# Designing a nanobody against a chagasin family inhibitor

Our target was the chagasin family peptidase inhibitor I42 from Actinomycetes.

Target sequence: MKTSKFGAVRLAAAPVLTAATAAATAQATASAATQVVLTNLDGGRTVVAAAGGDVEVRLTAYREQGLNWSWSIPQASTPEVLKRTAGTAEPSGGARAVFHVQHPGTGKITATRHCRPNPGKACLDVVAPWKVTVDVK

Starting nanobody, numbered sequentially along its chain: QVQLQESGGGLVQPGGSLRLSCAASGSTFSLLEVGWYRQPPGKQREWVATIFRNGDTLYADSVKGRFAISRDNAKNTVYLQMNDLKPEDTAVYYCNANRGIGSSWGQGTQVTVSS

In silico complex, binder last:
């Protein structure tokens, strides 16, 4: 604290630093809210989650042989078990969602991927499903 | 890389049944999601059914209650049991294996439903 030699500068921000400590506690709580993360490769899995936690789904758009594959925003079919609290389609064609784990039971998260035709390339006119089962204890 | 081979197609009368097989080789079968697709004459290929690696299934509305997809991991094979077949089920049937980041296709098997 060699700059404290000017003595006139009062950094009475100590109470504000205490509030920043409380914000750090909130950040730790927010980190706990994303304990289960699912991606493209988790399709067909059954995963375990605890009530009070969160499940985040991160689906990445991809190219296959010049064809673009985009994702729908993930949905839950059992809102009593899993409630979607956030959902976004990304500009790249990916999708993200967050589900709050509410009660014990079996939840299901589904999404679909859609291929868009490009000039000179064949593309399926139908979606391909993605699904994960969440066993809540 | 996975290789797929369909079999079991043929000619059948309306109301009849067929069982299609999709034999997989060259990859870890238990990690694959396998779907059946069909291409009717003059139309684009359309999704029929999917079986996930945990055994869960999904069906297109047009085939629910008539078709059943199943898997035998010991034989690296997926089956499509098709019951109560209708003329509109006439198509080349393809299996597709993927893990959500890419896919492989079989060469197809013809199913014809005609009196």
């Amino acid at each position: 604290m060699k700059t404290s030699k000017f003595g006139a500068v009062r950094l009475a921000a100590a109470p504000v630093l205490t509030a920043a400590t409380a914000a750090a506690t909130a950040q730790a709580t927010a980190s706990a809210a994303t304990q289960v993360v699912l991606t493209n490769l988790d399709g067909g899995r059954t995963v375990v989650a605890a009530a009070g936690g969160d499940v985040e789904v991160r689906l990445t758009a991809y190219r296959e042989q010049g064809l673009n594959w985009s994702w729908s925003i993930p949905q839950a079919s059992t809102p009593e078990v899993l409630k979607r609290t956030a959902g976004t389609a990304e500009p790249s064609g990916g999708a993200r969602a967050v589900f709050h784990v509410q009660h014990p039971g079996t939840g299901k998260i589904t999404a679909t991927r859609h291929c868009r035709p490009n000039p000179g390339k064949a593309c399926l006119d139908v979606v391909a499903p993605w699904k994960v089962t969440v066993d809540v204890k | 890389q996975v290789q797929l081979q369909e079999s079991g197609g043929g000619l059948v009368q309306p109301g009849g049944s067929l069982r299609l097989s999709c034999a997989a080789s060259g990859s870890t079968f238990s990690l694959l999601e396998v779907g059946w697709y069909r291409q009717p004459p003059g139309k684009q290929r359309e999704w029929v059914a999917t079986i996930f690696r945990n055994g869960d299934t999904l069906y297109a509305d047009s085939v629910k209650g008539r078709f059943a997809i199943s898997r035998d991991n010991a034989k690296n094979t997926v089956y499509l049991q098709m019951n109560d077949l209708k003329p509109e089920d006439t198509a080349v049937y393809y299996c597709n294996a993927n893990r959500g980041i890419g896919s492989s296709w079989g060469q197809g098997t013809q199913v014809t439903v005609s009196s």

Every structure and outcome here was computed, and none was measured.

## The CDR2 and CDR3 loops

Let's begin with D56R, in the nanobody's CDR2. Predicted affinity decreased sharply. The aspartate had made a salt bridge with target K131 and a hydrogen bond with T133. The mutant could not be placed reliably, plausibly because arginine turned attraction to that lysine into repulsion.

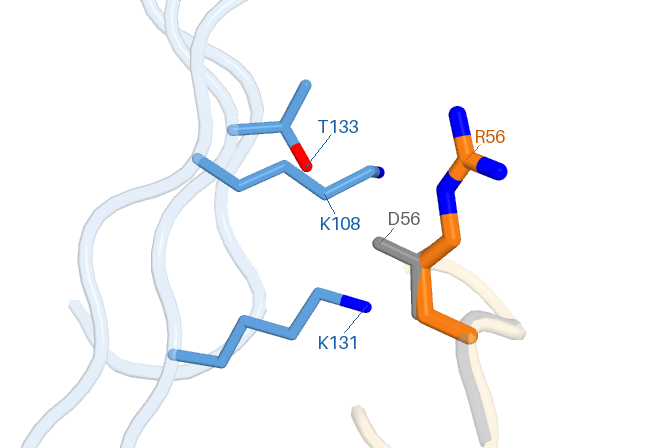
D56R laid onto the earlier pose, with the old side chain gray, the new one orange and target K108, K131 and T133 blue. Only one of the repeated predictions is pictured each time, with dashes for its possible hydrogen bonds; only those that persist from model to model count as bonds in the text.

The next mutant paired T50I in CDR2 with S103P in CDR3, and it ranked lower than the start. T50 had rested against target P129, while S103 had hydrogen-bonded to target E64 through both backbone and side chain. Proline cannot donate such bonds, but with two replacements and an uncertain pose, neither could be singled out.

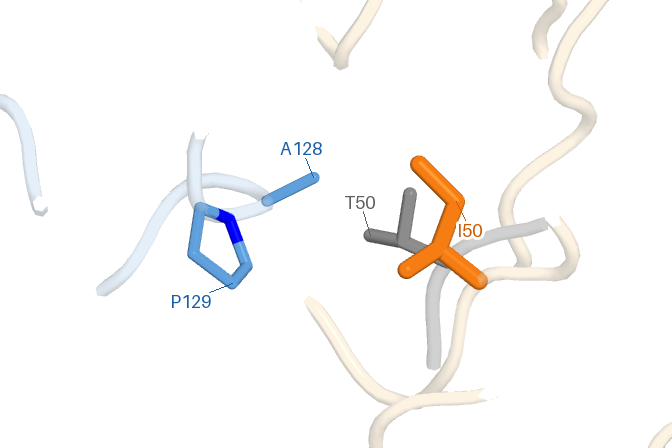
T50I beside target A128 and P129.

R53I, in CDR2, was predicted to be damaging. The arginine had sat near a like charge, target R45, yet it had also hydrogen-bonded to the backbone of target L41 and G43. Isoleucine gave no dependable pose, suggesting that those bonds outweighed any repulsion.

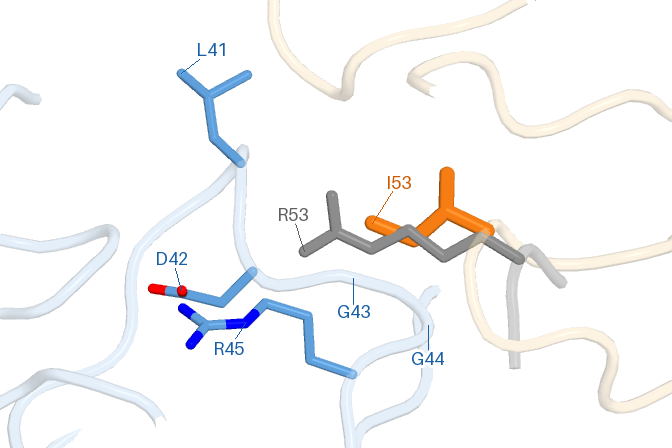
R53I along target L41 through R45.

With I101K in CDR3, the modelled interface deteriorated. Isoleucine had lain against target N40 and L41. The lysine's placement was unresolved, though a charged group was probably a poor partner for that leucine.

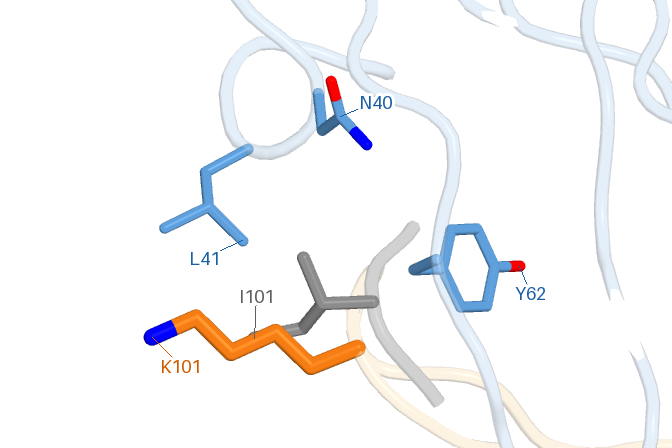
I101K near target N40, L41 and Y62.

Back in CDR2, N54T was predicted to be tolerated, ranking about level with the start. Threonine kept a hydrogen bond to the backbone of target G44 and touched target R45, but lost the backbone-to-backbone bond with G44 and the bond to T46. Other contacts came and went, apparently balancing out. The starting design remained the running best.

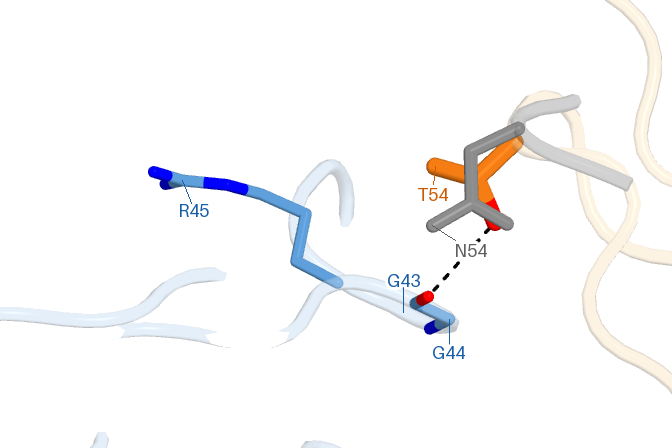
N54T by target G43, G44 and R45, with the old binder laid onto the new pose.

Combining F52L in CDR2 with S103T in CDR3 brought a large predicted loss. The F52 ring had spanned target G44, P129, W130 and K131, and S103 had bonded to target E64. No trustworthy pose emerged. Losing that broad ring seemed the likelier cause, since threonine retains a hydroxyl, but neither replacement was tested alone.

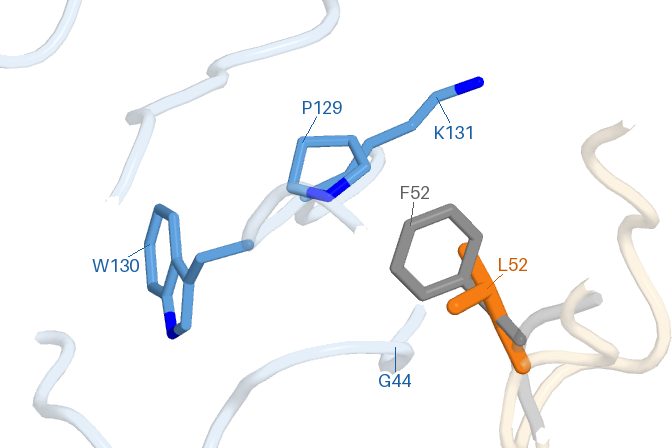
F52L among target G44, P129, W130 and K131.

## CDR2 against the target's glycine loop and K131 strand

Then came N54D with L58F, both in CDR2, and predicted affinity increased. D54 gave up the asparagine's hydrogen bonds for a salt bridge with target K131. F58 kept the leucine's contact with target P129 and reached K131 too, while binder D56 lost its bond to T133. Engaging the lysine through both charge and packing may have explained the gain. This mutant became the running best.

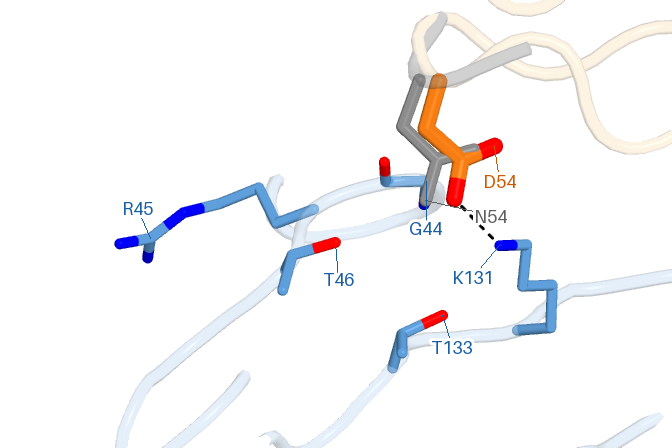
N54D with target G44, R45, T46, K131 and T133.

On that background, D54S ranked far lower. The aspartate had touched target G44 and paired with K131, whereas the serine mutant had no convincing pose. Because F58 was still present, this pointed to a contribution from D54 itself, probably through its charge.

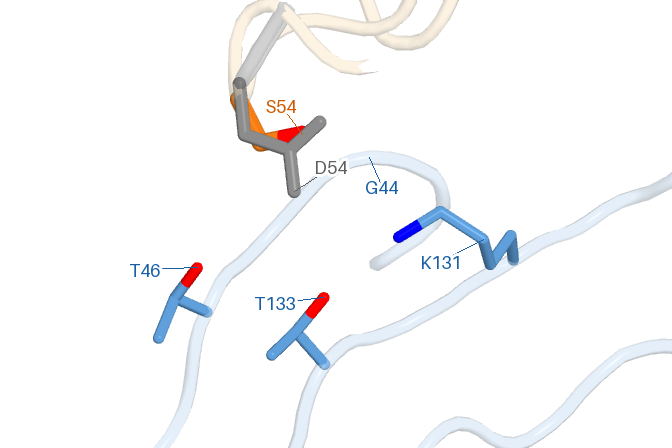
D54S near target G44, T46, K131 and T133.

R53A in CDR2 together with R99A in CDR3 was predicted to be severely damaging. R53 had bonded to the backbone of target L41 and G43, and R99 had leaned against L41. Alanines were presumably too short for either job, although the unresolved complex left their shares unclear.

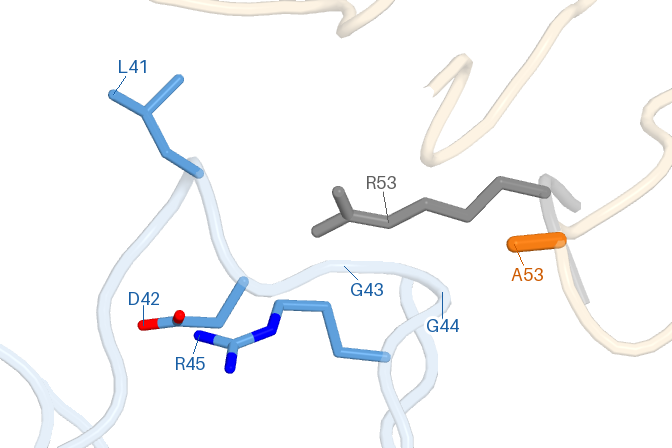
R53A beside target L41 through R45.

D56S with F58L, both in CDR2, produced a predicted loss. In the running best, D56 formed salt bridges with target K108 and K131; serine offered only a hydrogen bond to K131. Leucine still touched target P129 but no longer reached K131. A new contact between binder W105 and target V126 apparently did not compensate.

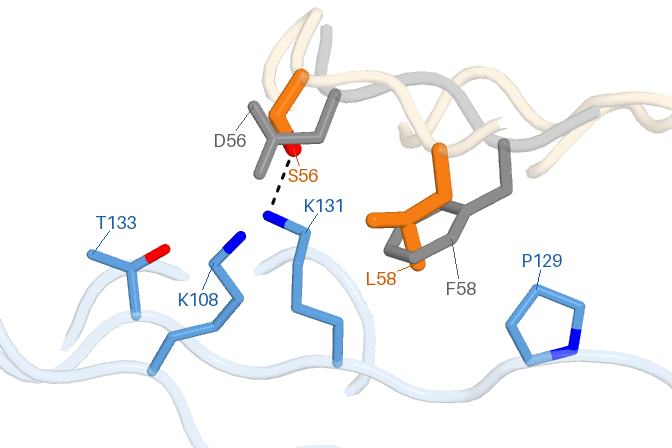
F58L and D56S with target K108, P129, K131 and T133.

With T50Y, at the start of CDR2, the modelled interface deteriorated badly. The small threonine had fitted against target P129, and tyrosine left the binding mode undetermined. Taken with the earlier isoleucine mutant, this hinted at little room for a larger side chain.

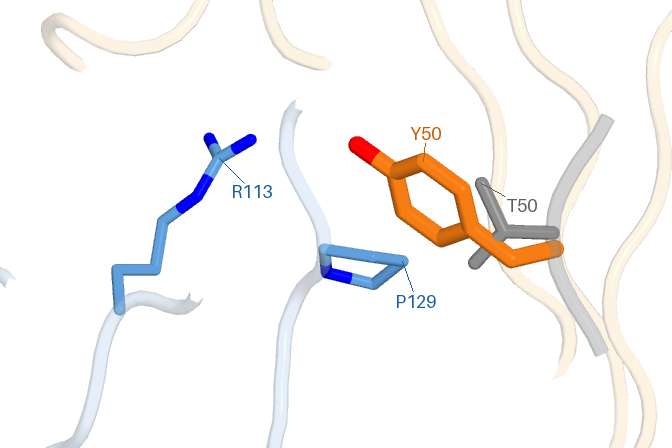
T50Y near target R113 and P129.

## Around the target's G43, G44 and R113

Turning to CDR1, E33N gave a large predicted gain. Glutamate had formed a salt bridge with target R113; asparagine instead hydrogen-bonded to the backbone of target G43. Binder D54 also gained hydrogen bonds to target G44, T46 and T133, although F58 lost touch with P129. Giving up a salt bridge may therefore have let CDR2 settle more favorably. E33N joined N54D and L58F in the running best.

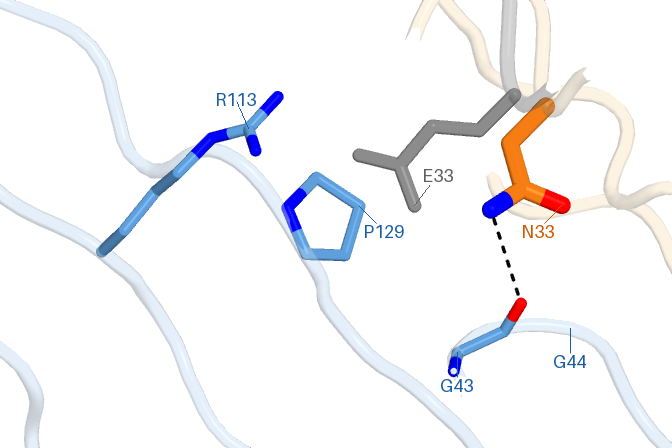
E33N among target G43, G44, R113 and P129.

D54G, in CDR2, decreased predicted affinity steeply. By then the aspartate linked two parts of the target, G44 through T46 on one side and K131 and T133 on the other. Glycine had no side chain to span them, which may explain why no reliable complex emerged.

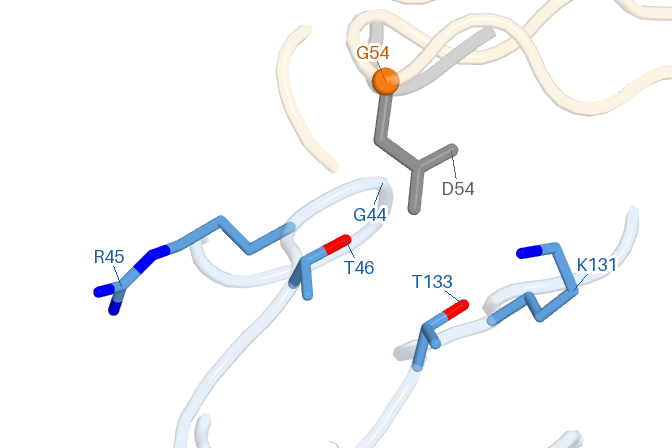
D54G with target G44, R45, T46, K131 and T133.

The CDR3 replacement G100V ranked lower. Glycine had only grazed target N40, W71 and R113, and valine found no consistent partner. Binder T50 gained contact with target P129, but S103 lost a hydrogen bond to target E64, and D54 lost those to G44 and T46. Perhaps the branched residue strained the loop and shifted the binder.

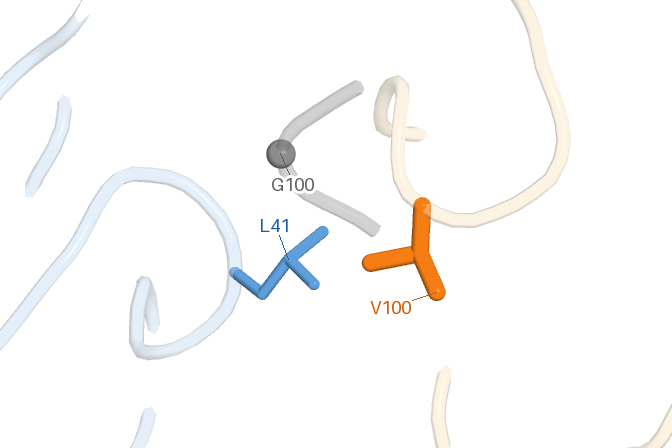
G100V near target L41, with the old binder laid onto the new pose.

N98F, also in CDR3, was predicted to be advantageous. Where asparagine had merely brushed target R113, phenylalanine nestled against Y62, W71 and R113. Two aromatic rings and a flat, charged arginine group likely made good surroundings for it. Binder Y37 gained a hydrogen bond to R113, and W47 and T50 picked up target A128 and P129 respectively, while D54 lost its bond to T46. N98F was carried into the running best.

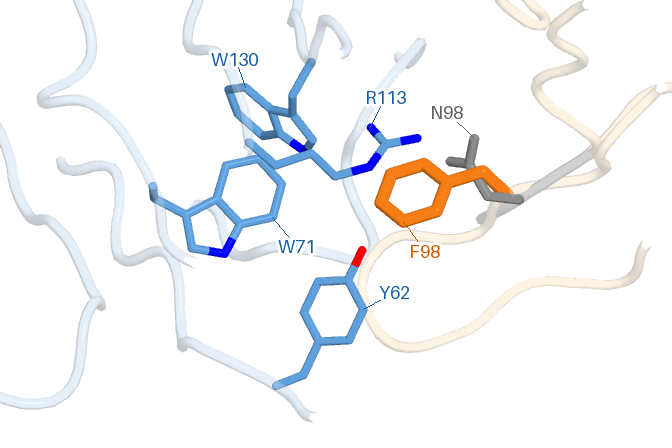
N98F beside target Y62, W71, R113 and W130.

## Around the target's L41 and its K108–K131 pair

R53G, in CDR2, caused a large predicted loss. The arginine's hydrogen bonds to target L41 and G43 vanished, and glycine scarcely reached G44. Binder R99 took up a bond to the L41 backbone, but came near the like charge of target R45. Binder F98 also lost target Y62 and W71, suggesting that R53 helped seat the wider interface.

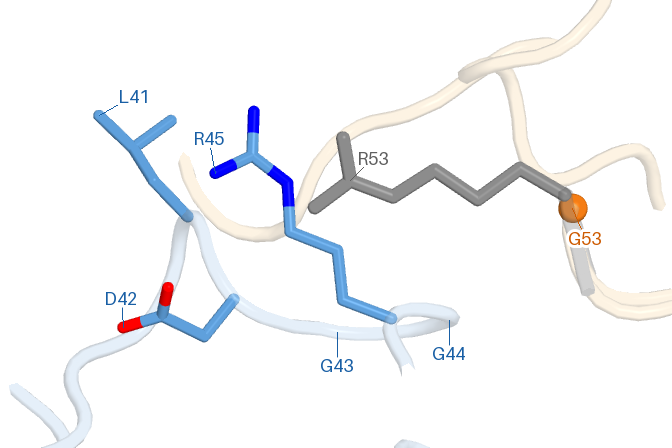
R53G along target L41 through R45.

I101L, in CDR3, left predicted affinity essentially unchanged. Leucine touched target N40 and L41 just as isoleucine had. Set beside the lysine mutant, this suggested that nonpolar character mattered more than branching. The running best kept I101.

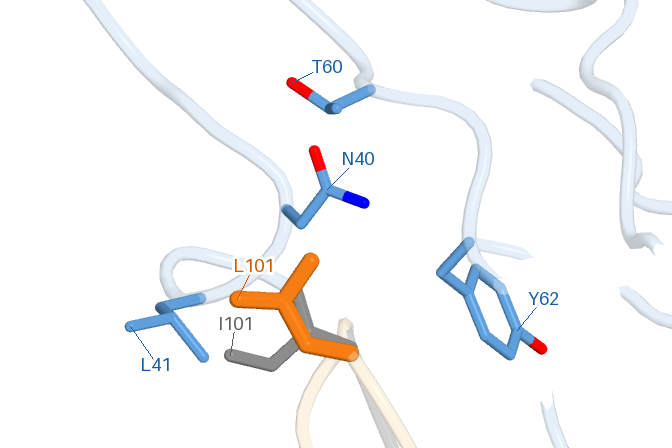
I101L near target N40, L41, T60 and Y62.

D56V, in CDR2, ranked far lower. Valine could not replace the aspartate's salt bridges to target K108 and K131, and the mutant's position on the target was uncertain. The arginine, serine and valine mutants were all consistent with a preference for negative charge here.

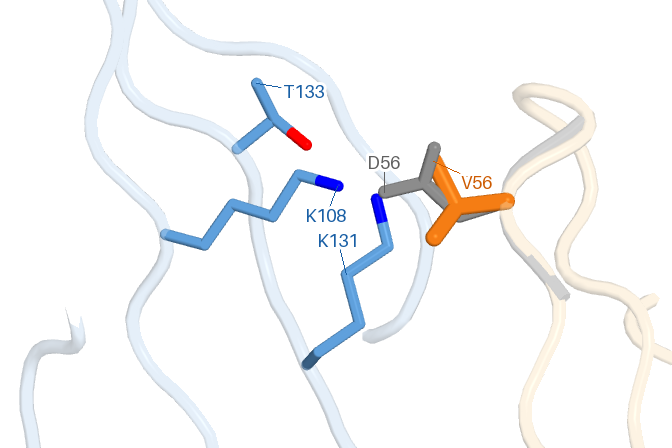
D56V laid onto the earlier pose, with target K108, K131 and T133.

## The interface as a whole

The best design carried E33N, N54D, L58F and N98F. It ranked far higher than the start, and its interface was predicted with confidence.

Its sequence: QVQLQESGGGLVQPGGSLRLSCAASGSTFSLLNVGWYRQPPGKQREWVATIFRDGDTFYADSVKGRFAISRDNAKNTVYLQMNDLKPEDTAVYYCNAFRGIGSSWGQGTQVTVSS

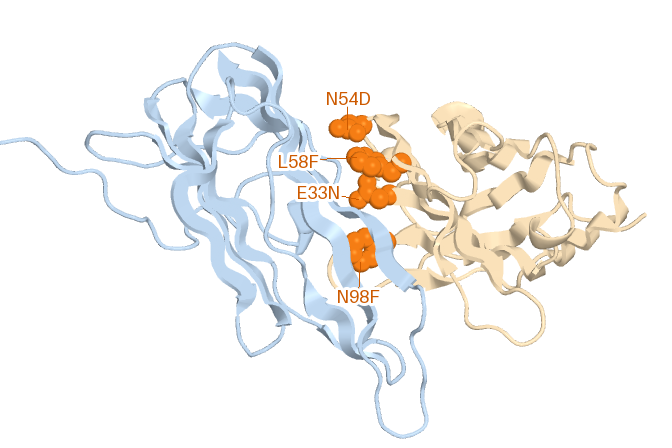
The whole complex, with the target pale blue, the binder pale orange and side chains that differ from the start as orange spheres.

So what did this target want from a binder? The predictions favored aspartates at binder positions 54 and 56, facing target K131 and, for D56, K108. They favored an aromatic ring at 98 against target Y62, W71 and R113, and probably rings at 52 and 58 over P129 and K131, though those two were changed only in paired mutants. The backbone around target L41 and G43 suited hydrogen-bond donors, namely the binder's long R53 and neutral N33.

Around these, the predictions favored keeping a small threonine at binder position 50, glycine at 100, an aliphatic residue at 101 and, less certainly, serine at 103. They argued against removing either aspartate, shortening R53, adding bulk at 50 or 100, or placing a positive charge at 56 or 101.